Antibody variants against a DUF465 domain-containing protein

The target is a DUF465 domain-containing protein from Alphaproteobacteria: MGLNGIVERLDKYQKRVASGRAEKIKPHHIQKAIEKLTAKEVELVAELAGVTKPSKRLRFEEKISMIQKQVERAKWLAQQI

The starting antibody Fv, numbered sequentially along each chain: VH: EVQLQESGPSLVKPSQTLSLTCSVTGDSITSNSWSWIRKFPGNKLEYMGYILDVGGPFYHPSLKSRISITRDTSKNQYYLQLNSVTTEDTATYYCASTNGEVWGAGTTVTVSS VL: DIVLTQSPATLSVTPGDSVSLSCRASQSVLLNLHWYQQKSHESPRLLIKYASILVSGIPSRFSGSGSGTDFTLSINSVETEDFGMYFCQQTYGLPYTFGGGTKLEIK

Predicted structure:
Amino acid sequence: MGLNGIVERLDKYQKRVASGRAEKIKPHHIQKAIEKLTAKEVELVAELAGVTKPSKRLRFEEKISMIQKQVERAKWLAQQI
Amino acid sequence: EVQLQESGPSLVKPSQTLSLTCSVTGDSITSNSWSWIRKFPGNKLEYMGYILDVGGPFYHPSLKSRISITRDTSKNQYYLQLNSVTTEDTATYYCASTNGEVWGAGTTVTVSS
Amino acid sequence: DIVLTQSPATLSVTPGDSVSLSCRASQSVLLNLHWYQQKSHESPRLLIKYASILVSGIPSRFSGSGSGTDFTLSINSVETEDFGMYFCQQTYGLPYTFGGGTKLEIK
């Protein structure tokens, strides 16, 4: 499942929490999302270490920032269930 | 340029509610995640919680029963409320972006009768 | 809670020395370890994110290394403005935690 698929799943879970249906979210699905997002984060950080061009560095940092925001959302969702 | 500024009381009595405001300029509060951190006497830092760019807060478990982090998007501000304070809540309180790149100057709050 | 242990507690050096500050985590935090500098009466300043990524505007004499449980902040040729407190922070596990700090002071 790609990054966009994980984001869409987290969007769906957030809607379930907002509508009072948090009990229908399986905890291991959130944990797997965190694991996949964290793996992608580590991969991008490792690739960034070899980047010297400022514009490319900025694009990588923006991607890492977006991944971290999704990790934080997933952690928040885990706390709701 | 993103700037954060804390405001609120410097002295709060035990058992009262500590209320702080973080004013954000140079960025929309909805485009980032925002945190509250405090520094105790003795230089110990504690991460209190964050509020997501989509609005949902996370709280430190030890504070969960008495903390609230909220925001007002029309004022571009986010807030800390800490209920039932004791002298152990005396600290310098900081607002910051959750990625740690931007911090307010900090506001020292003393809890004393 | 993930405990971050910084050592040494105090490091006394002469300007021009090169130094290393240690941060050890009680469990793996992968690369989610960040370094801050805090001088007296200032807010913390992020130096290094994700163990090794130098923040824009931070002098290149600062560098970071490590992963998992062992992390190092290095300062090549300490300058007088570098004296102050240094904290590590992990953002892998909730709650996020800080280390107890290393004071870098003039010998």

All structures and binding outcomes here are computational predictions, and none has been measured.

Q: What does light-chain L30A, in CDR-L1, do to the starting template?

A: Computed binding goes down. Leucine rests against target V42, which alanine hardly reaches, and light-chain Y92 loses its backbone hydrogen bond to target K75. Shortening the side chain probably leaves a hydrophobic patch uncovered.

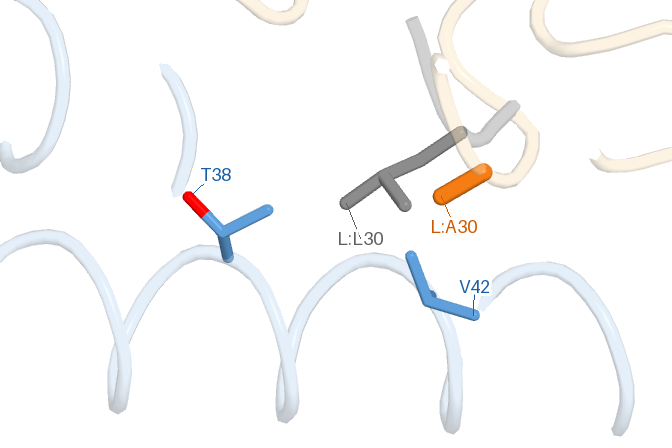
Light-chain L30A near target T38 and V42, with the old side chain gray, the new one orange and target residues blue. These views use one predicted model apiece and draw its polar contacts as dashes; the discussion ignores those that don't recur across predictions.

Q: And light-chain L30M?

A: This too is expected to be a weaker binder. Methionine still meets target V42, so the contacts do not explain the drop. Branched leucine may fit better than a flexible chain. The template keeps L30.

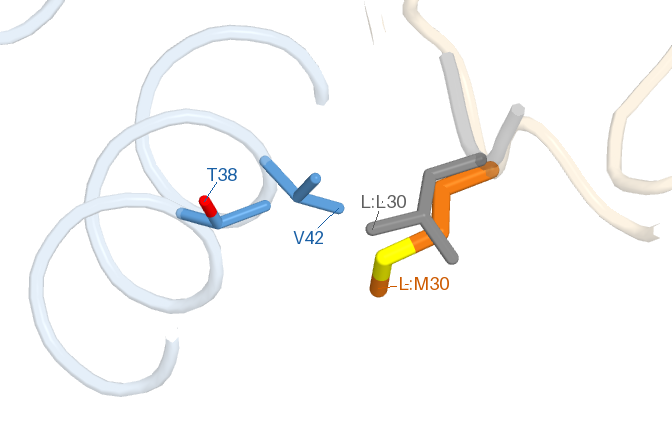
Light-chain L30M beside target T38 and V42.

Q: What follows from light-chain Y50W, in CDR-L2?

A: Computed binding hardly changes. Both rings lie against target E41, V45 and I64, but tryptophan lacks tyrosine's hydrogen bond to E41. New contacts elsewhere, including light-chain Y96 with target K75, may compensate. Tyrosine stays.

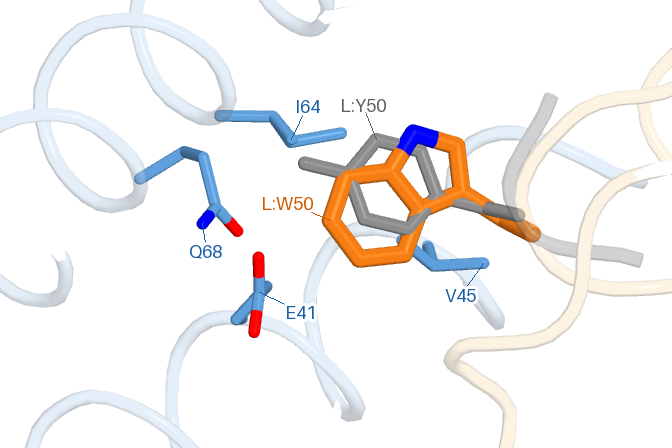
Light-chain Y50W with target E41, V45, I64 and Q68.

Q: How does heavy-chain G56D, in CDR-H2, fare?

A: It is expected to reduce affinity sharply. Glycine only grazes target W76, whereas aspartate presses against it and hydrogen-bonds to target Q14. Those added contacts cannot explain the loss. The loop may need glycine's backbone freedom, so the template keeps it.

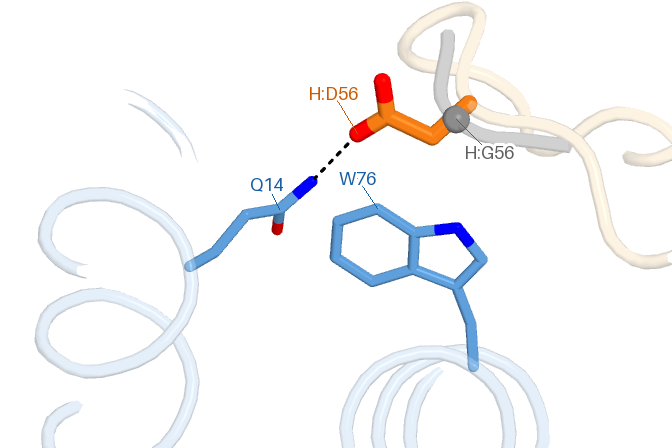
Heavy-chain G56D near target Q14 and W76.

Q: What about heavy-chain V54L, in the same loop?

A: The variant is expected to be a stronger binder and becomes the template. Leucine, like valine, only brushes target Q14, so local contacts offer little explanation. Light-chain Y96 gains a hydrogen bond and close contact with target K75, suggesting that the antibody settles slightly differently.

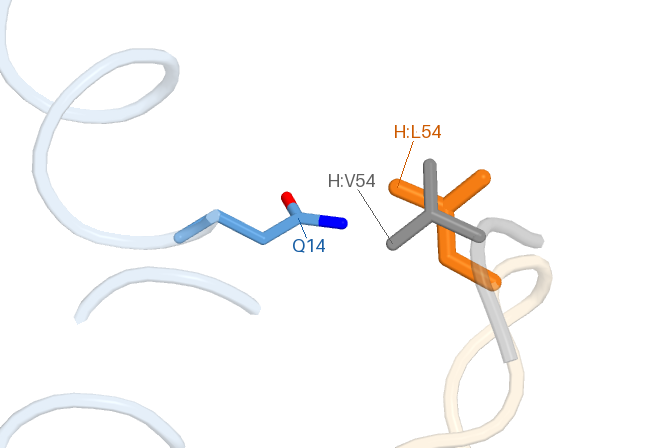
Heavy-chain V54L beside target Q14.

Q: Where does heavy-chain L52N, also in CDR-H2, take this template?

A: Computed binding falls, and the mutation is dropped. Leucine nestles against target E72, R73 and W76, while asparagine scarcely meets them. Heavy-chain D53 gains a salt bridge to target R73, apparently too little to replace hydrophobic cover of the ring and the charged residues' carbon stems.

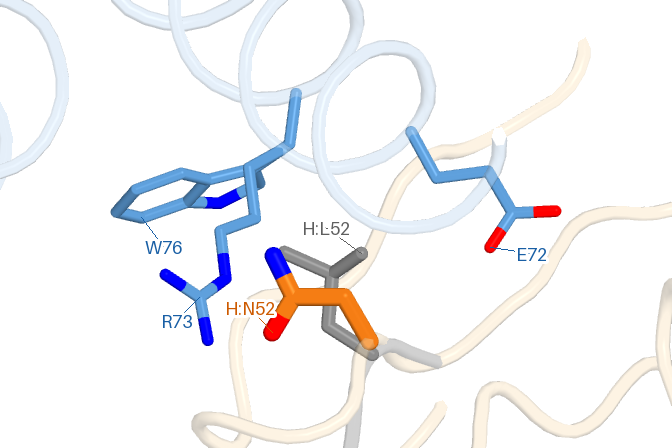
Heavy-chain L52N with target E72, R73 and W76.

Q: What happens with heavy-chain Y59T/light-chain L94K, in CDR-H2 and CDR-L3?

A: The pair is expected to be a much weaker binder and is discarded. In the template, heavy-chain Y59 makes a backbone hydrogen bond to target Q79, and light-chain L94 leans on target K75. The variant cannot be placed reliably. Repulsion between lysines is plausible, but neither mutation is isolated.

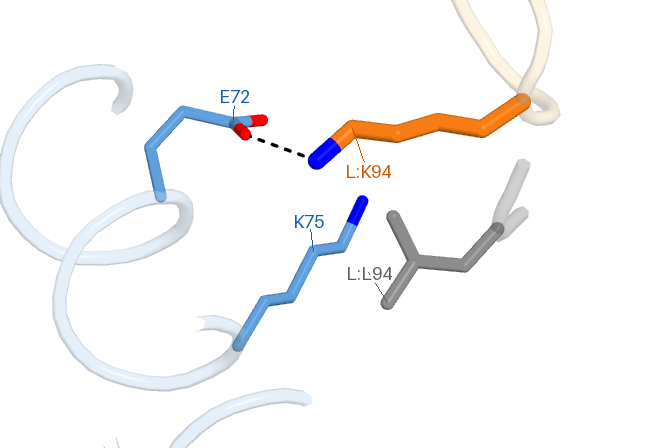
Light-chain L94K near target E72 and K75.

Q: How does heavy-chain G56N compare with the template?

A: It is expected to reduce affinity. Like aspartate, asparagine adds a hydrogen bond to target Q14 and closer contact with W76. Since a neutral side chain also loses, charge is unlikely to be the whole story. Glycine remains.

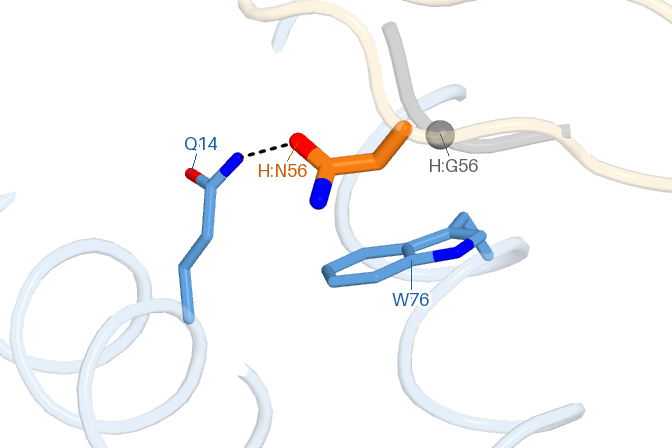
Heavy-chain G56N near target Q14 and W76.

Q: What comes of light-chain N32L, in CDR-L1?

A: Computed binding goes up, giving a new template. Asparagine's hydrogen bond to target E41 gives way to leucine's contact with target T38. Heavy-chain F58 also reaches target W76, and light-chain I53 reaches target V45. Nonpolar contact seems worth more here than a hydrogen bond that water could supply.

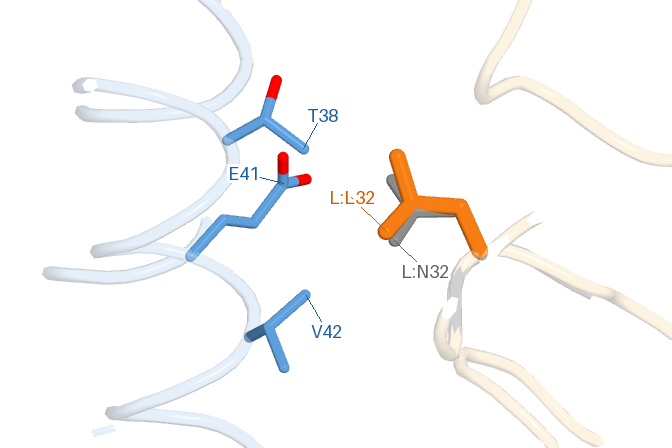
Light-chain N32L with target T38, E41 and V42.

Q: And heavy-chain L54S/F58R, both in CDR-H2?

A: Computed binding drops steeply, so the template stands. There, heavy-chain L54 now meets target Q14, and F58 lies across target K75, W76 and Q79. No trustworthy arrangement emerges for the variant. Arginine may suit K75 poorly and serine offers less surface, but their effects cannot be separated.

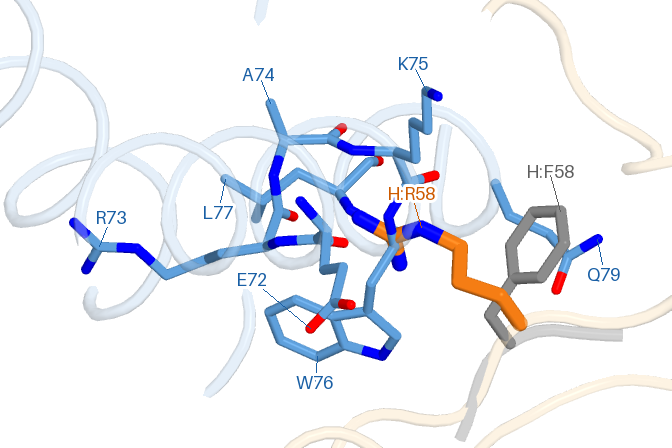
Heavy-chain F58R laid onto the earlier design's pose, with target E72, R73, A74, K75, W76, L77 and Q79.

Q: What is the effect of heavy-chain L54N/light-chain Y50N?

A: Expected affinity is about the same, and neither is kept. Heavy-chain N54 hydrogen-bonds to target Q14, where leucine simply made contact. Light-chain N50 retains target V45 but loses E41 and I64, while light-chain L32 shifts from target T38 to E41. Gains may offset losses, or both positions may be tolerant.

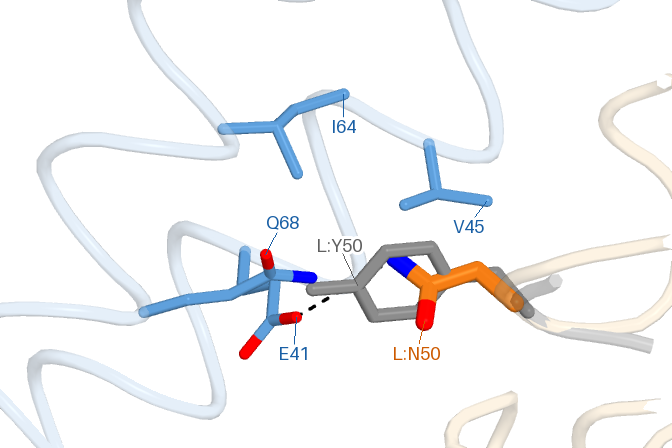
Light-chain Y50N with target E41, V45, I64 and Q68.

Q: How does light-chain L31F/Y96K, in CDR-L1 and CDR-L3, turn out?

A: It is expected to be a weaker binder and is set aside. Phenylalanine keeps leucine's contact with target V42 but loses V45. Lysine trades tyrosine's hydrogen bond and contact with target K75 for a salt bridge to target E72. Heavy-chain contacts with target W76 and Q79 also slip. Together, these losses seem to outweigh the new charge pairing.

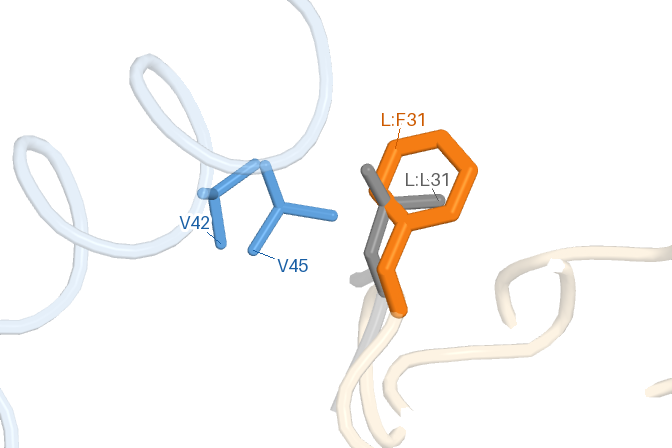
Light-chain L31F beside target V42 and V45.

Q: What does light-chain T91N/L94I, in CDR-L3, bring?

A: The pair is expected to enhance affinity, and both enter the template. Asparagine preserves threonine's backbone hydrogen bond to target K75, and isoleucine, like leucine, flanks that lysine. Elsewhere, heavy-chain P57 loses its backbone hydrogen bond to target W76 and light-chain I53 leaves target V45. The contacts do not explain the gain, and neither mutation can take sole credit.

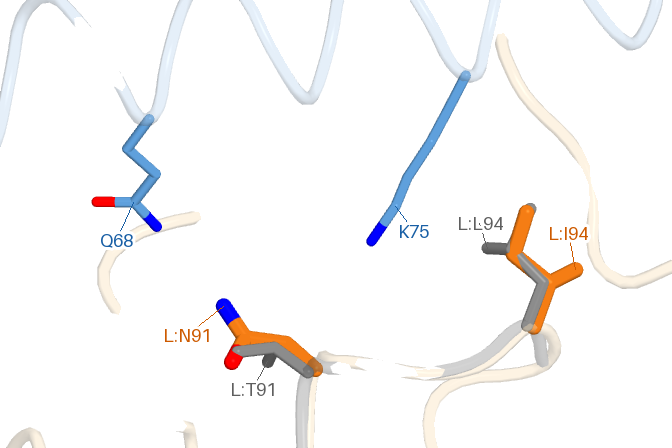
Light-chain T91N/L94I with target Q68 and K75.

Q: Where does heavy-chain G56N/light-chain Y92A lead?

A: Computed binding goes down, leaving the template unchanged. Asparagine again moves against target W76. Alanine keeps the backbone hydrogen bond to target K75 but loses tyrosine's contact with T38. Light-chain L32 also leaves target T38, and light-chain Y96 loses its hydrogen bond to target K75. Because G56N was unfavorable alone, the cost of Y92A is uncertain.

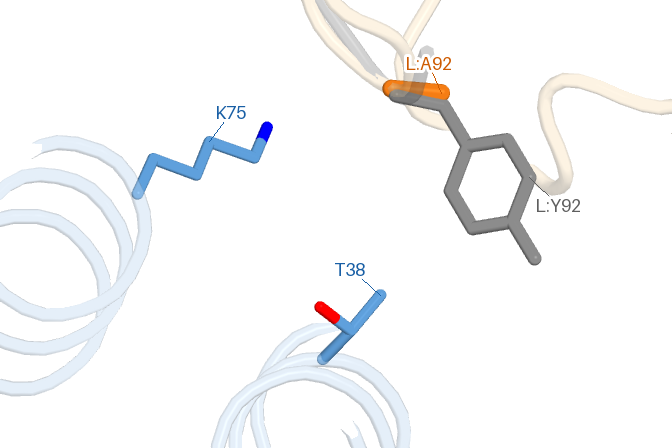
Light-chain Y92A near target T38 and K75.

Q: What about heavy-chain L52P/light-chain Y50D?

A: These mutations are expected to reduce affinity greatly and are not retained. Proline gives up leucine's hold on target R73 and W76 and only skims E72. Aspartate keeps target V45 but loses I64 and puts a negative charge beside target E41, tyrosine's former hydrogen-bond partner. Lost cover and repulsion could both contribute.

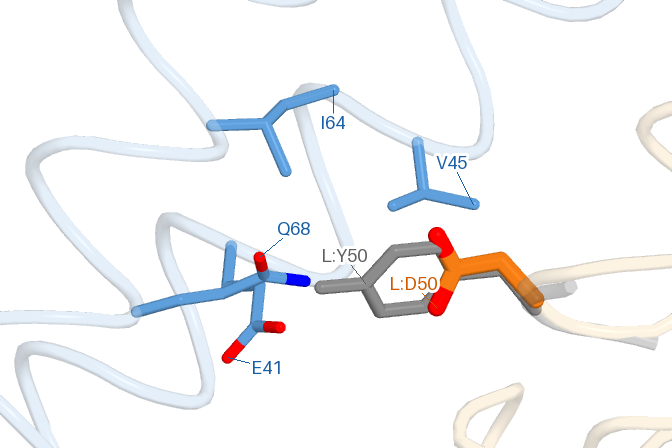
Light-chain Y50D with target E41, V45, I64 and Q68.

Q: How does heavy-chain Y50W, in CDR-H2, compare?

A: Computed binding holds roughly steady, and tyrosine stays. Tryptophan loses the hydrogen bond to the backbone of target E72 but contacts both E72 and K75. Heavy-chain L52 shifts from target E72, R73 and W76 to K69, while heavy-chain S33 hydrogen-bonds to target E72. These exchanges appear to balance.

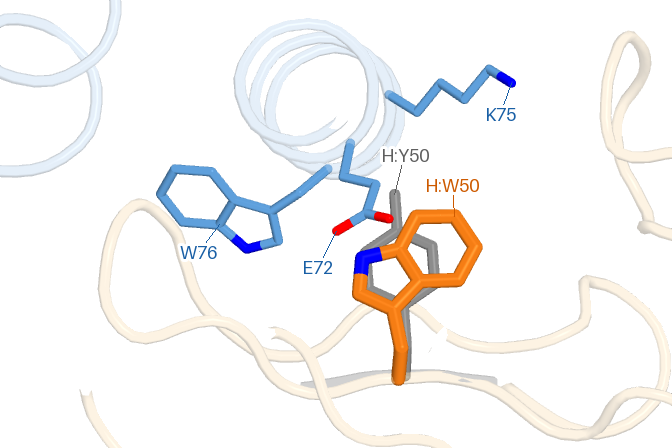
Heavy-chain Y50W with target E72, K75 and W76.

The best design carries heavy-chain V54L and light-chain N32L/T91N/L94I, and is expected to be a much stronger binder than the start: VH: EVQLQESGPSLVKPSQTLSLTCSVTGDSITSNSWSWIRKFPGNKLEYMGYILDLGGPFYHPSLKSRISITRDTSKNQYYLQLNSVTTEDTATYYCASTNGEVWGAGTTVTVSS VL: DIVLTQSPATLSVTPGDSVSLSCRASQSVLLLLHWYQQKSHESPRLLIKYASILVSGIPSRFSGSGSGTDFTLSINSVETEDFGMYFCQQNYGIPYTFGGGTKLEIK

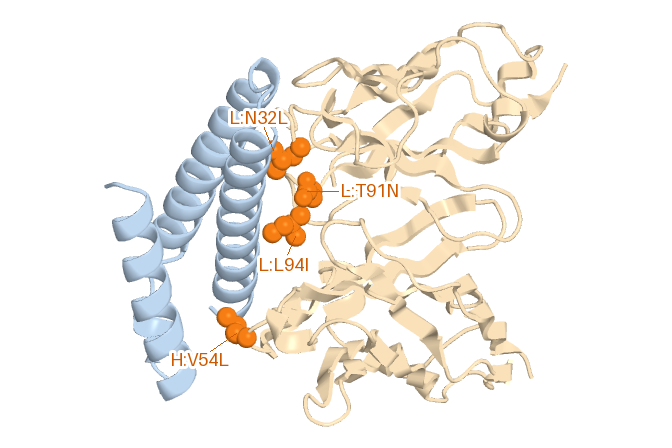
The final complex, with the target pale blue, the antibody pale orange and the changed side chains as orange spheres.

What does this target want from a binder? Along its helical stretch of T38, V42, V45 and L48, the predictions favor hydrophobic cover, supplied by light-chain L30, L31, L32, Y92 and I53. Leucine is preferred to alanine or methionine at light-chain 30, and to asparagine at 32. Light-chain Y50 bridges target E41, V45 and I64, though tryptophan serves about as well.

Around target E72, R73, W76 and Q79, the predictions favor leucine at heavy-chain 52 and 54, alongside the aromatic rings at heavy-chain 50 and 58, with glycine at 56. Target K75 is held by backbone hydrogen bonds from light-chain N91 and Y92 and by the uncharged side chains of light-chain I94 and Y96.

The predictions discourage asparagine at heavy-chain 52 and aspartate or asparagine at heavy-chain 56. Positive charge near target K75 and negative charge beside target E41 also look unfavorable, although that evidence comes only from paired mutations. An added hydrogen bond or salt bridge does not reliably raise computed binding here, and well-fitted nonpolar side chains appear the better choice.